# Mutational analysis of a minibinder against a Calditrichota NUDIX protein

The binder covered a surface of a NUDIX domain-containing protein from Calditrichota where hydrophobic strand residues meet the start of a helix, bordered by a basic loop near the N-terminus. The 92-residue minibinder engaged it through two helices and its own N-terminal loop. All structures and effects on binding were computed rather than measured.

Target sequence: MKSAKQANHETGARQKPEIGVGAVIMRNGRVLLVKRKNPPAENQWAIPGGRLRLGESLRRAAEREVKEETGIDIKAGEIVHVFEVIDRDAQGNIRFHYVIVDVRGEYLSGEPQPGDDALEAGWFSPHDLRGMEVNSSTREMLAEKFNFY

Starting binder sequence: DNELTEEDFENLRDLLEELKEFLEEYQAKVAAGELGSESSPGEWFIDSMAKLAAILENWFNDLSEEFPDQPETEELAALIQYIKDTIAEYQQ

In silico complex, binder last:
């Protein structure tokens, strides 16, 4: 029997998921990463990305976030990874429900200059990642989907 | 503030149309033989589209229950079904 907790959750607390967009940009054997300024992944390296704005397409959001955080111009391409992050309080109530959509990005121009929610930004090889604190979702996606390890 | 609103129908439509565009671009690449023999990017794409379509369908179902008399409901249901059917053709 499915627990009363699941039934109540499905019927009683309807909220829209918040959509986030990330971009995986590979160039010359390196990936573009930013060091996050703010929680929850503060001081960790991750692919650039942020919240989808009202009326904004997924591709435009990826292009905007990469530009804002790194100064790099990209052309957004296909979706390569989708996952949910659901965070709950001690009572089991949803605090956050994010849907993260990662797209591939093609480098167009620019040199990394950190901005907005990025403390640092740069191109990193698989070897570079060994000494970095990379967000686990980012590290797993790069290893599994892109053989980047 | 993540409450459902009637404006969500327009945002959902825009996202579903973008998914349709992603699928149609993929279909065109398959028809042109441009994907090559690499299965990994194609498998990722289709699996990701399926997951996102399911998430958007759940959002649609919640919206339709909260706001049952919206004129967009039949259009969006048909768009969702088209997307699901198209994805299913590639999930063999």
């Amino acid at each position: 029997m499915k627990s009363a907790k699941q039934a109540n959750h499905e019927t009683g607390a309807r909220q829209k998921p918040e959509i986030g967009v990330g971009a995986v940009i590979m160039r010359n054997g390196r990936v573009l990463l930013v060091k996050r300024k703010n929680p929850p992944a503060e001081n960790q390296w991750a692919i650039p990305g942020g919240r989808l704005r009202l009326g904004e397409s997924l591709r435009r959001a990826a292009e905007r976030e990469v530009k804002e955080e790194t100064g790099i111009d990209i052309k957004a391409g296909e979706i390569v990874h989708v996952f949910e992050v659901i965070d709950r309080d001690a009572q089991g109530n949803i605090r956050f429900h994010y849907v993260i959509v990662d797209v591939r990005g093609e480098y167009l121009s620019g040199e990394p200059q950190p901005g907005d929610d990025a403390l640092e930004a740069g191109w990193f090889s698989p070897h570079d990642l060994r000494g970095m604190e990379v967000n686990s979702s980012t590290r797993e996606m790069l290893a599994e989907k892109f053989n980047f390890y | 503030d993540n409450e459902l609103t009637e404006e969500d129908f327009e945002n959902l439509r825009d996202l579903l149309e973008e998914l349709k565009e992603f699928l149609e671009e993929y279909q065109a690449k398959v028809a042109a033989g441009e994907l090559g023999s690499e299965s990994s990017p194609g498998e990722w794409f289709i699996d990701s589209m399926a997951k996102l379509a399911a998430i958007l369908e759940n959002w649609f179902n919640d919206l339709s229950e909260e706001f049952p008399d919206q004129p967009e409901t039949e259009e969006l249901a048909a768009l969702i079904q088209y997307i699901k059917d198209t994805i299913a053709e590639y999930q063999q």

Each trial mutated the best design so far, and only mutations from trials that improved on it were carried forward.

## Trial 1: F22Y/S48M/I55V

F22Y/S48M/I55V was predicted to be harmful. In helix 1, Y22 added hydrogen bonds to target R59 and the G77 backbone. In helix 2, M48 exchanged contact with target V82 for V80, while the smaller V55 still touched target V99. Altered packing may have outweighed the new bonds.

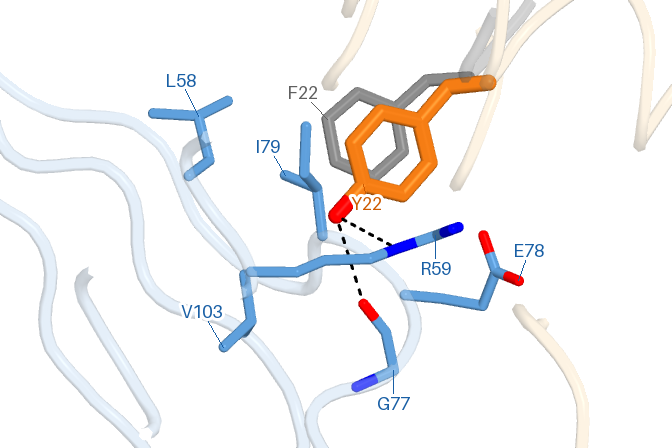
F22Y near target R59, G77 and I79, with the old side chain gray, the new one orange and target residues blue. Only one of the repeated predictions is pictured each time, with dashes for its possible hydrogen bonds; the text counts only contacts that most of the models share.

## Trial 2: F22Y/S48N/D62W

F22Y/S48N/D62W left the modelled interface about as good as before. Y22 formed the same hydrogen bonds, and the N48 amide bonded to the target backbone at V80 and V82. In helix 2, W62 lay against target R14 but gave up aspartate's salt bridge, so gains and losses may have cancelled.

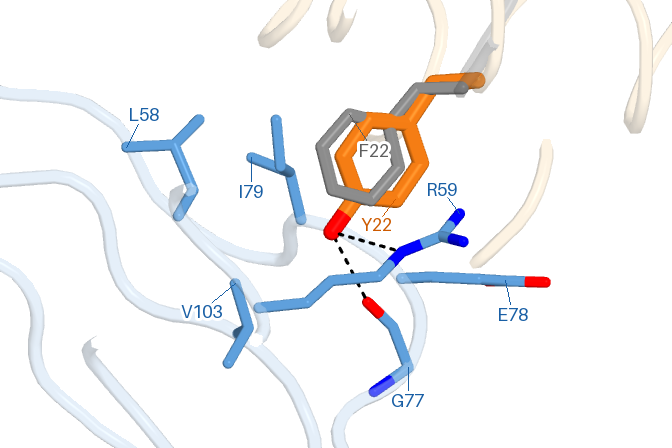
F22Y beside target R59, G77, E78 and I79.

## Trial 3: E18T/K51W/E66D

With E18T/K51W/E66D, the modelled interface deteriorated sharply. E18 in helix 1 had hydrogen-bonded to the backbone of target L58 and R59, at a helix start where free amide groups suit a carboxylate. The shorter T18 merely touched L58. This loss plausibly dominated, although W51 reached target F83 and E84, and D66 paired with target R14.

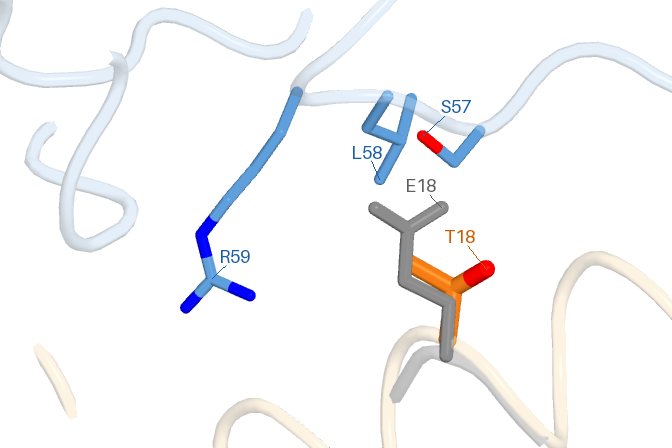
E18T with target S57, L58 and R59.

## Trial 4: E3K/F22Y

E3K/F22Y was predicted to be harmless, but no improvement. Loop position 3 only grazed target K16 with either charge. Y22 again bonded to target R59 and G77, suggesting that these extra hydrogen bonds were worth little.

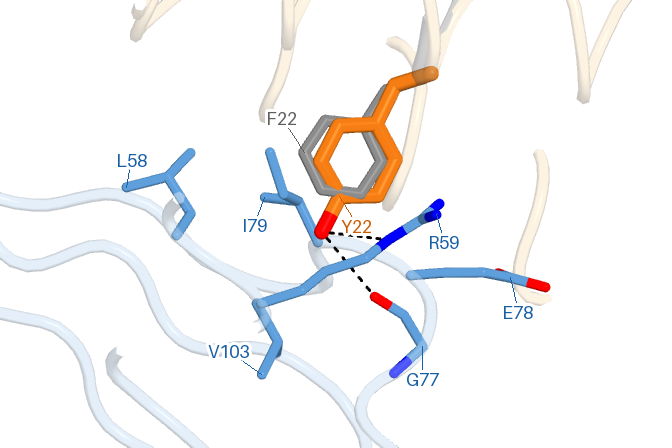
F22Y among target L58, R59, G77 and I79.

## Trial 5: N11K/L15F/L52I

N11K/L15F/L52I was expected to reduce affinity greatly. In helix 1, K11 brought a positive charge near target K16, and F15 traded target L52 for I19. In helix 2, the β-branched I52 kept target V82 but lost V101. Both repulsion and a poorer hydrophobic fit could have contributed.

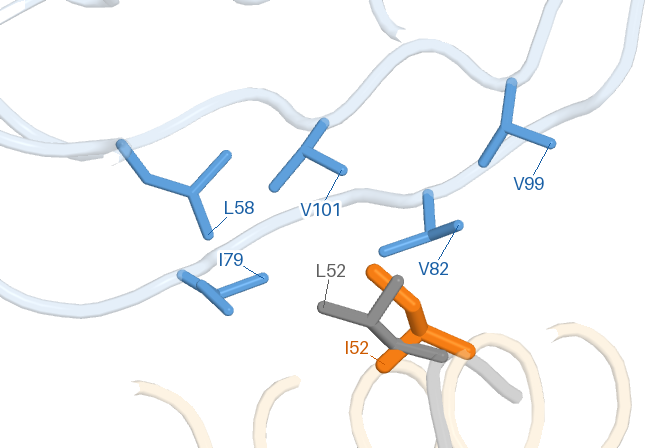
L52I facing target L58, V82 and V101.

## Trial 6: F22M/W44N

The modelled interface improved with F22M/W44N, and both mutations were kept. The flexible M22 retained target R59 and I79 while releasing E78, and binder E18 gained a salt bridge to R59. In helix 2, W44 had rested on target V80 and K145, whereas N44 scarcely reached K145. Removing bulky rings may have let the helices settle better, though neither mutation was tested alone.

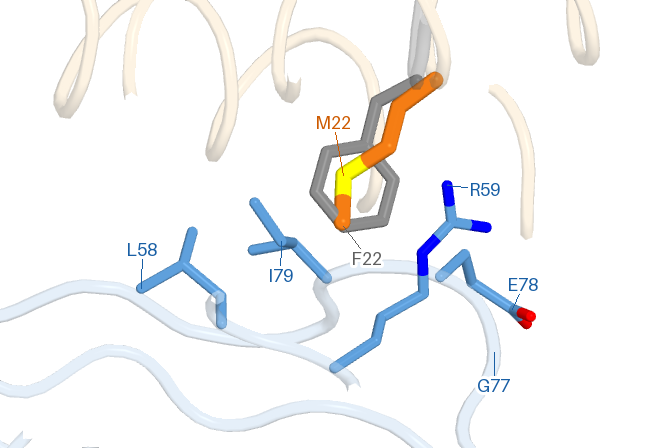
F22M next to target R59, E78 and I79.

## Trial 7: S48R/K51L/E65N

S48R/K51L/E65N, all in helix 2, was predicted to be very harmful. R48 lost serine's hydrogen bond to the target V80 backbone and its contact with V82, perhaps because arginine was too large so near the strand. L51 still touched target V82, but neutral N65 forfeited the salt bridge to target R14.

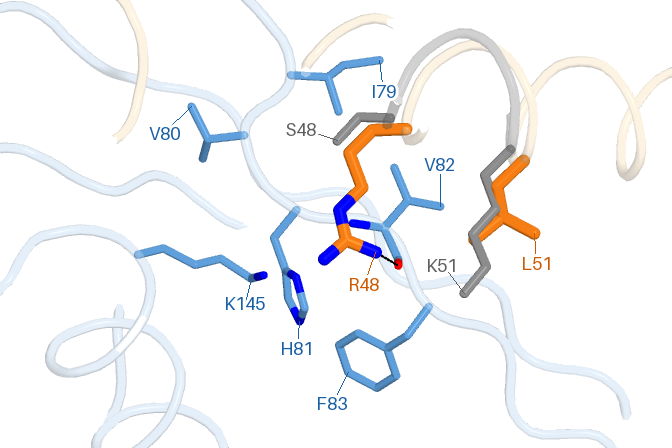
S48R/K51L along target V80, H81 and V82.

## Trial 8: D47N/M49A/L63V

D47N/M49A/L63V was expected to enhance affinity and was carried forward. None of these helix 2 positions held the target steadily, although M49 had brushed target I79. Elsewhere, binder N44 gained a hydrogen bond to the target K145 backbone, W59 gained contact with target P17, and D62 lost a hydrogen bond to target R14. The mutated residues' own contacts did not explain the result.

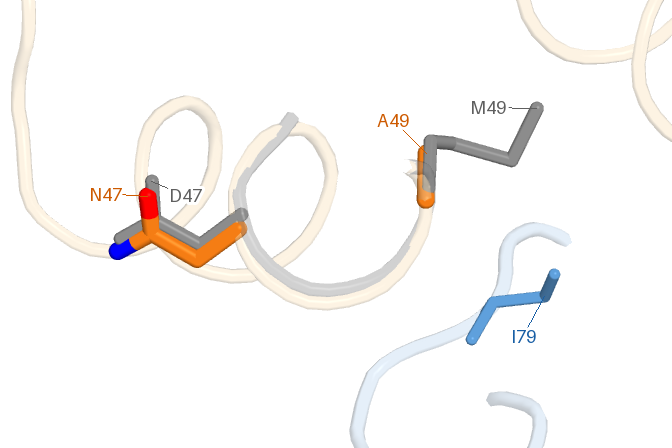
M49A/D47N with target I79.

## Trial 9: N11Q/S40Q/P41R

N11Q/S40Q/P41R was predicted to be helpful and joined the best design so far. Positions 40 and 41, early in helix 2, had made no lasting target contact. Q40 now hydrogen-bonded to target N147 and the backbone of E144 and K145, while R41 formed a salt bridge with target E78 despite lying against the like-charged R104. Q11 remained marginal, so the longer reach of Q40 and R41 was the likelier explanation.

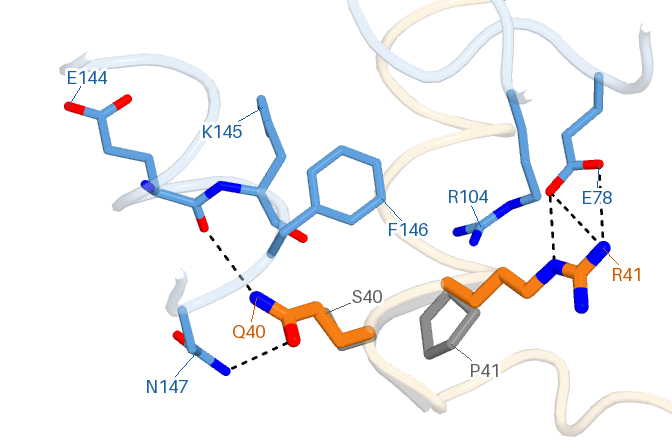
S40Q/P41R near target E78, R104, E144, K145 and N147.

## Trial 10: Q40E/R41K/L52F

Predicted affinity was essentially unchanged by Q40E/R41K/L52F. E40 kept only the bond to target N147, and K41 lost the salt bridge to target E78. However, F52 packed against target L58, I79, V82, V99 and V101, which leucine had only skimmed, possibly compensating for the polar losses.

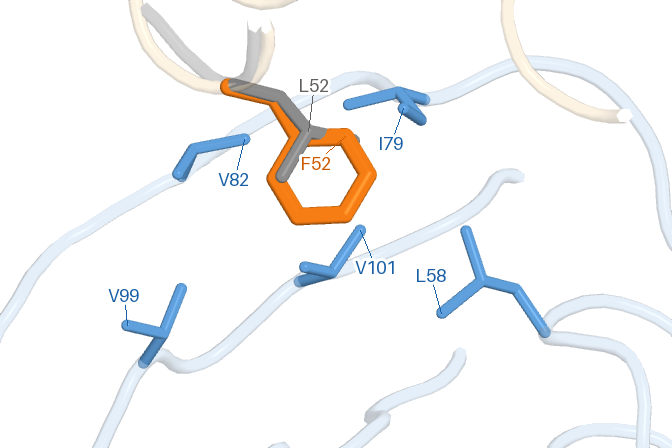
L52F amid target L58, I79, V82, V99 and V101.

## Trial 11: E3D/R41L/F67E

The modelled interface deteriorated after E3D/R41L/F67E. L41 stayed against target R104 but could not pair with E78. Loop residues D3 and E67 made no stable target contact, and binder N2 lost its hold on target Q15 and K16. Either loss could have mattered.

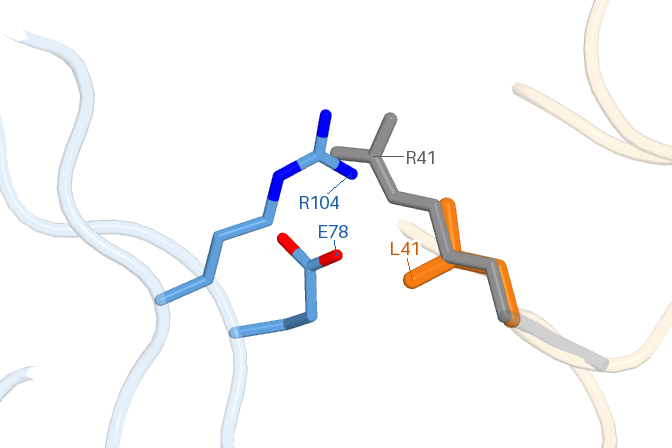
R41L with target E78 and R104.

## Trial 12: Q40S/S48A/D62L

Q40S/S48A/D62L was predicted to be neutral. S40 lost glutamine's hydrogen bonds, A48 nestled against target I79, V80 and H81 without serine's bonds, and L62 replaced the salt bridge to target R14 with a backbone hydrogen bond. Those polar side chains thus appeared replaceable, at least in this combination.

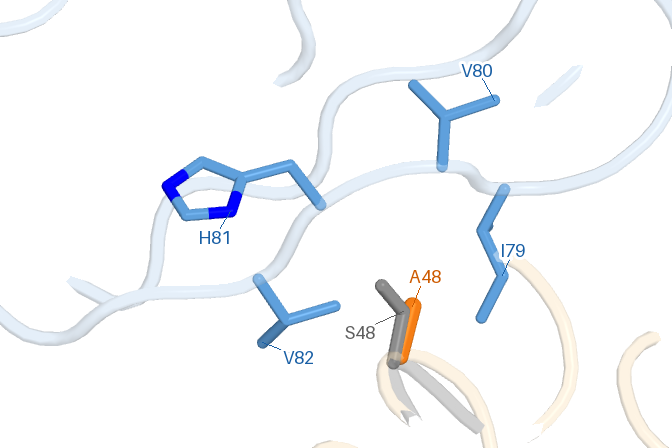
S48A beside target I79, V80, H81 and V82.

## Trial 13: E25D/N44R/E65Y

E25D/N44R/E65Y was expected to leave affinity much the same. In helix 1, the shorter D25 lost its salt bridge to target R59, while Y65 touched target R14 without charge pairing. R44 kept the bond to the target K145 backbone and extended over V80 and F146, which may have offset these losses.

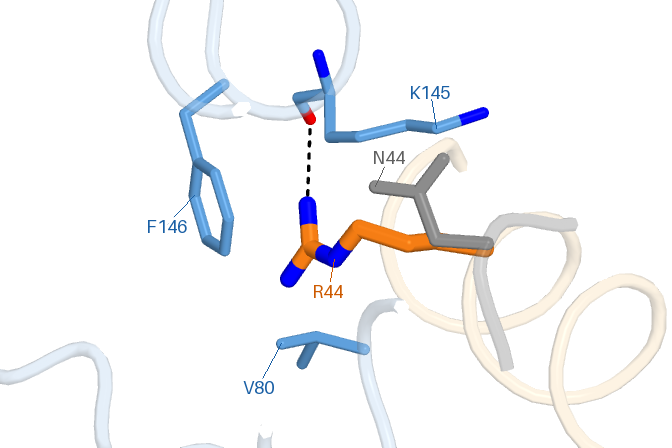
N44R near target V80, K145 and F146.

## Trial 14: L4A/R41L/F67W

L4A/R41L/F67W was expected to reduce affinity. L4 had anchored the binder's N-terminal loop against target R14, Q15 and K16, whereas alanine only grazed target N8. As in trial 11, the salt bridge to target E78 disappeared and binder N2 loosened. W67 had no steady target contact. Both trials also replaced F67, so R41L could not be blamed alone.

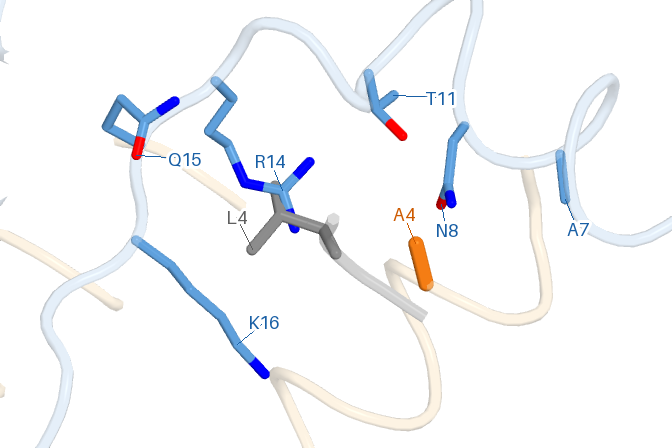
L4A with target N8, R14, Q15 and K16.

## Trial 15: F45M/K51R/I55Q

With F45M/K51R/I55Q in helix 2, the modelled interface neither improved nor deteriorated appreciably. M45 preserved contact with target E78 and I79, R51 added a salt bridge to target E84, and Q55 hydrogen-bonded to target H97. The cost of removing water from these polar groups may have balanced their new bonds.

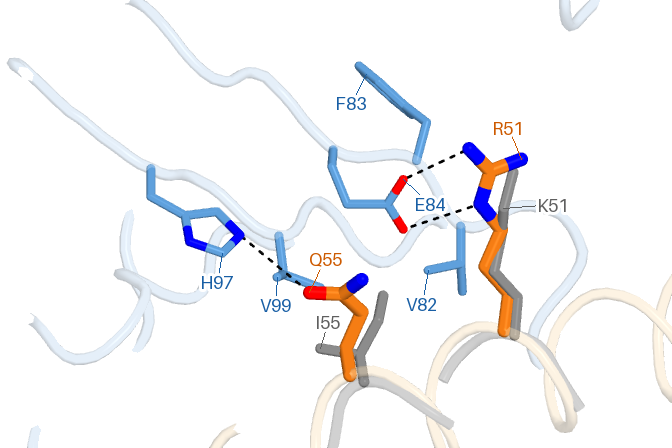
I55Q/K51R facing target V82, E84, H97 and V99.

## The final design

The best design overall came from trial 9 and carried N11Q/F22M/S40Q/P41R/W44N/D47N/M49A/L63V. Its interface was modelled with confidence and predicted to be far better than the starting one.

Final binder sequence: DNELTEEDFEQLRDLLEELKEMLEEYQAKVAAGELGSESQRGENFINSAAKLAAILENWFNDVSEEFPDQPETEELAALIQYIKDTIAEYQQ

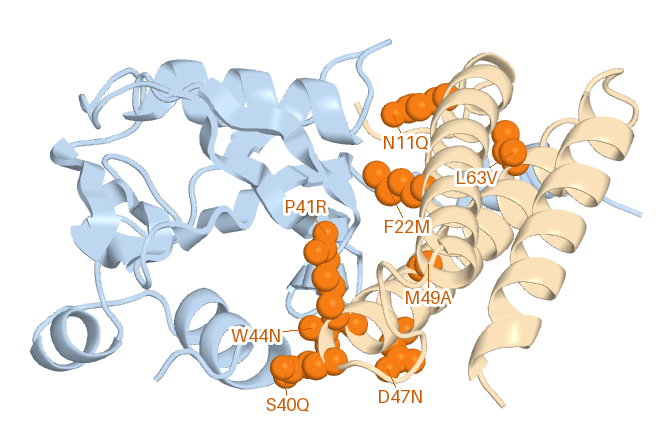
The final complex, with the target pale blue, the binder pale orange and side chains that differ from the start as orange spheres.

## What the predictions favor

The predictions favored acidic binder residues opposite the target's basic ones: D8 at target K16, E21 and E25 at target R59, and especially E18, which also capped the target helix. D62 and E65 paired with target R14, although each was replaced without net cost in one combination. At the edges, the favored design kept hydrophobic L4 against the target's basic loop and an arginine at position 41 to reach target E78.

Along the target strands, the models favored nonpolar packing from binder M22 and F45 and a compact residue at position 48, where serine, alanine and asparagine were tolerated. Positions 40 and 44 accepted several polar side chains, and extra hydrogen bonds did not reliably help.

Because mutations were always combined, the cautions remain inferences. The predictions argued against shortening binder E18 or L4, placing methionine or arginine at 48, leucine at 41 or isoleucine at 52, and bringing a positive charge near target K16.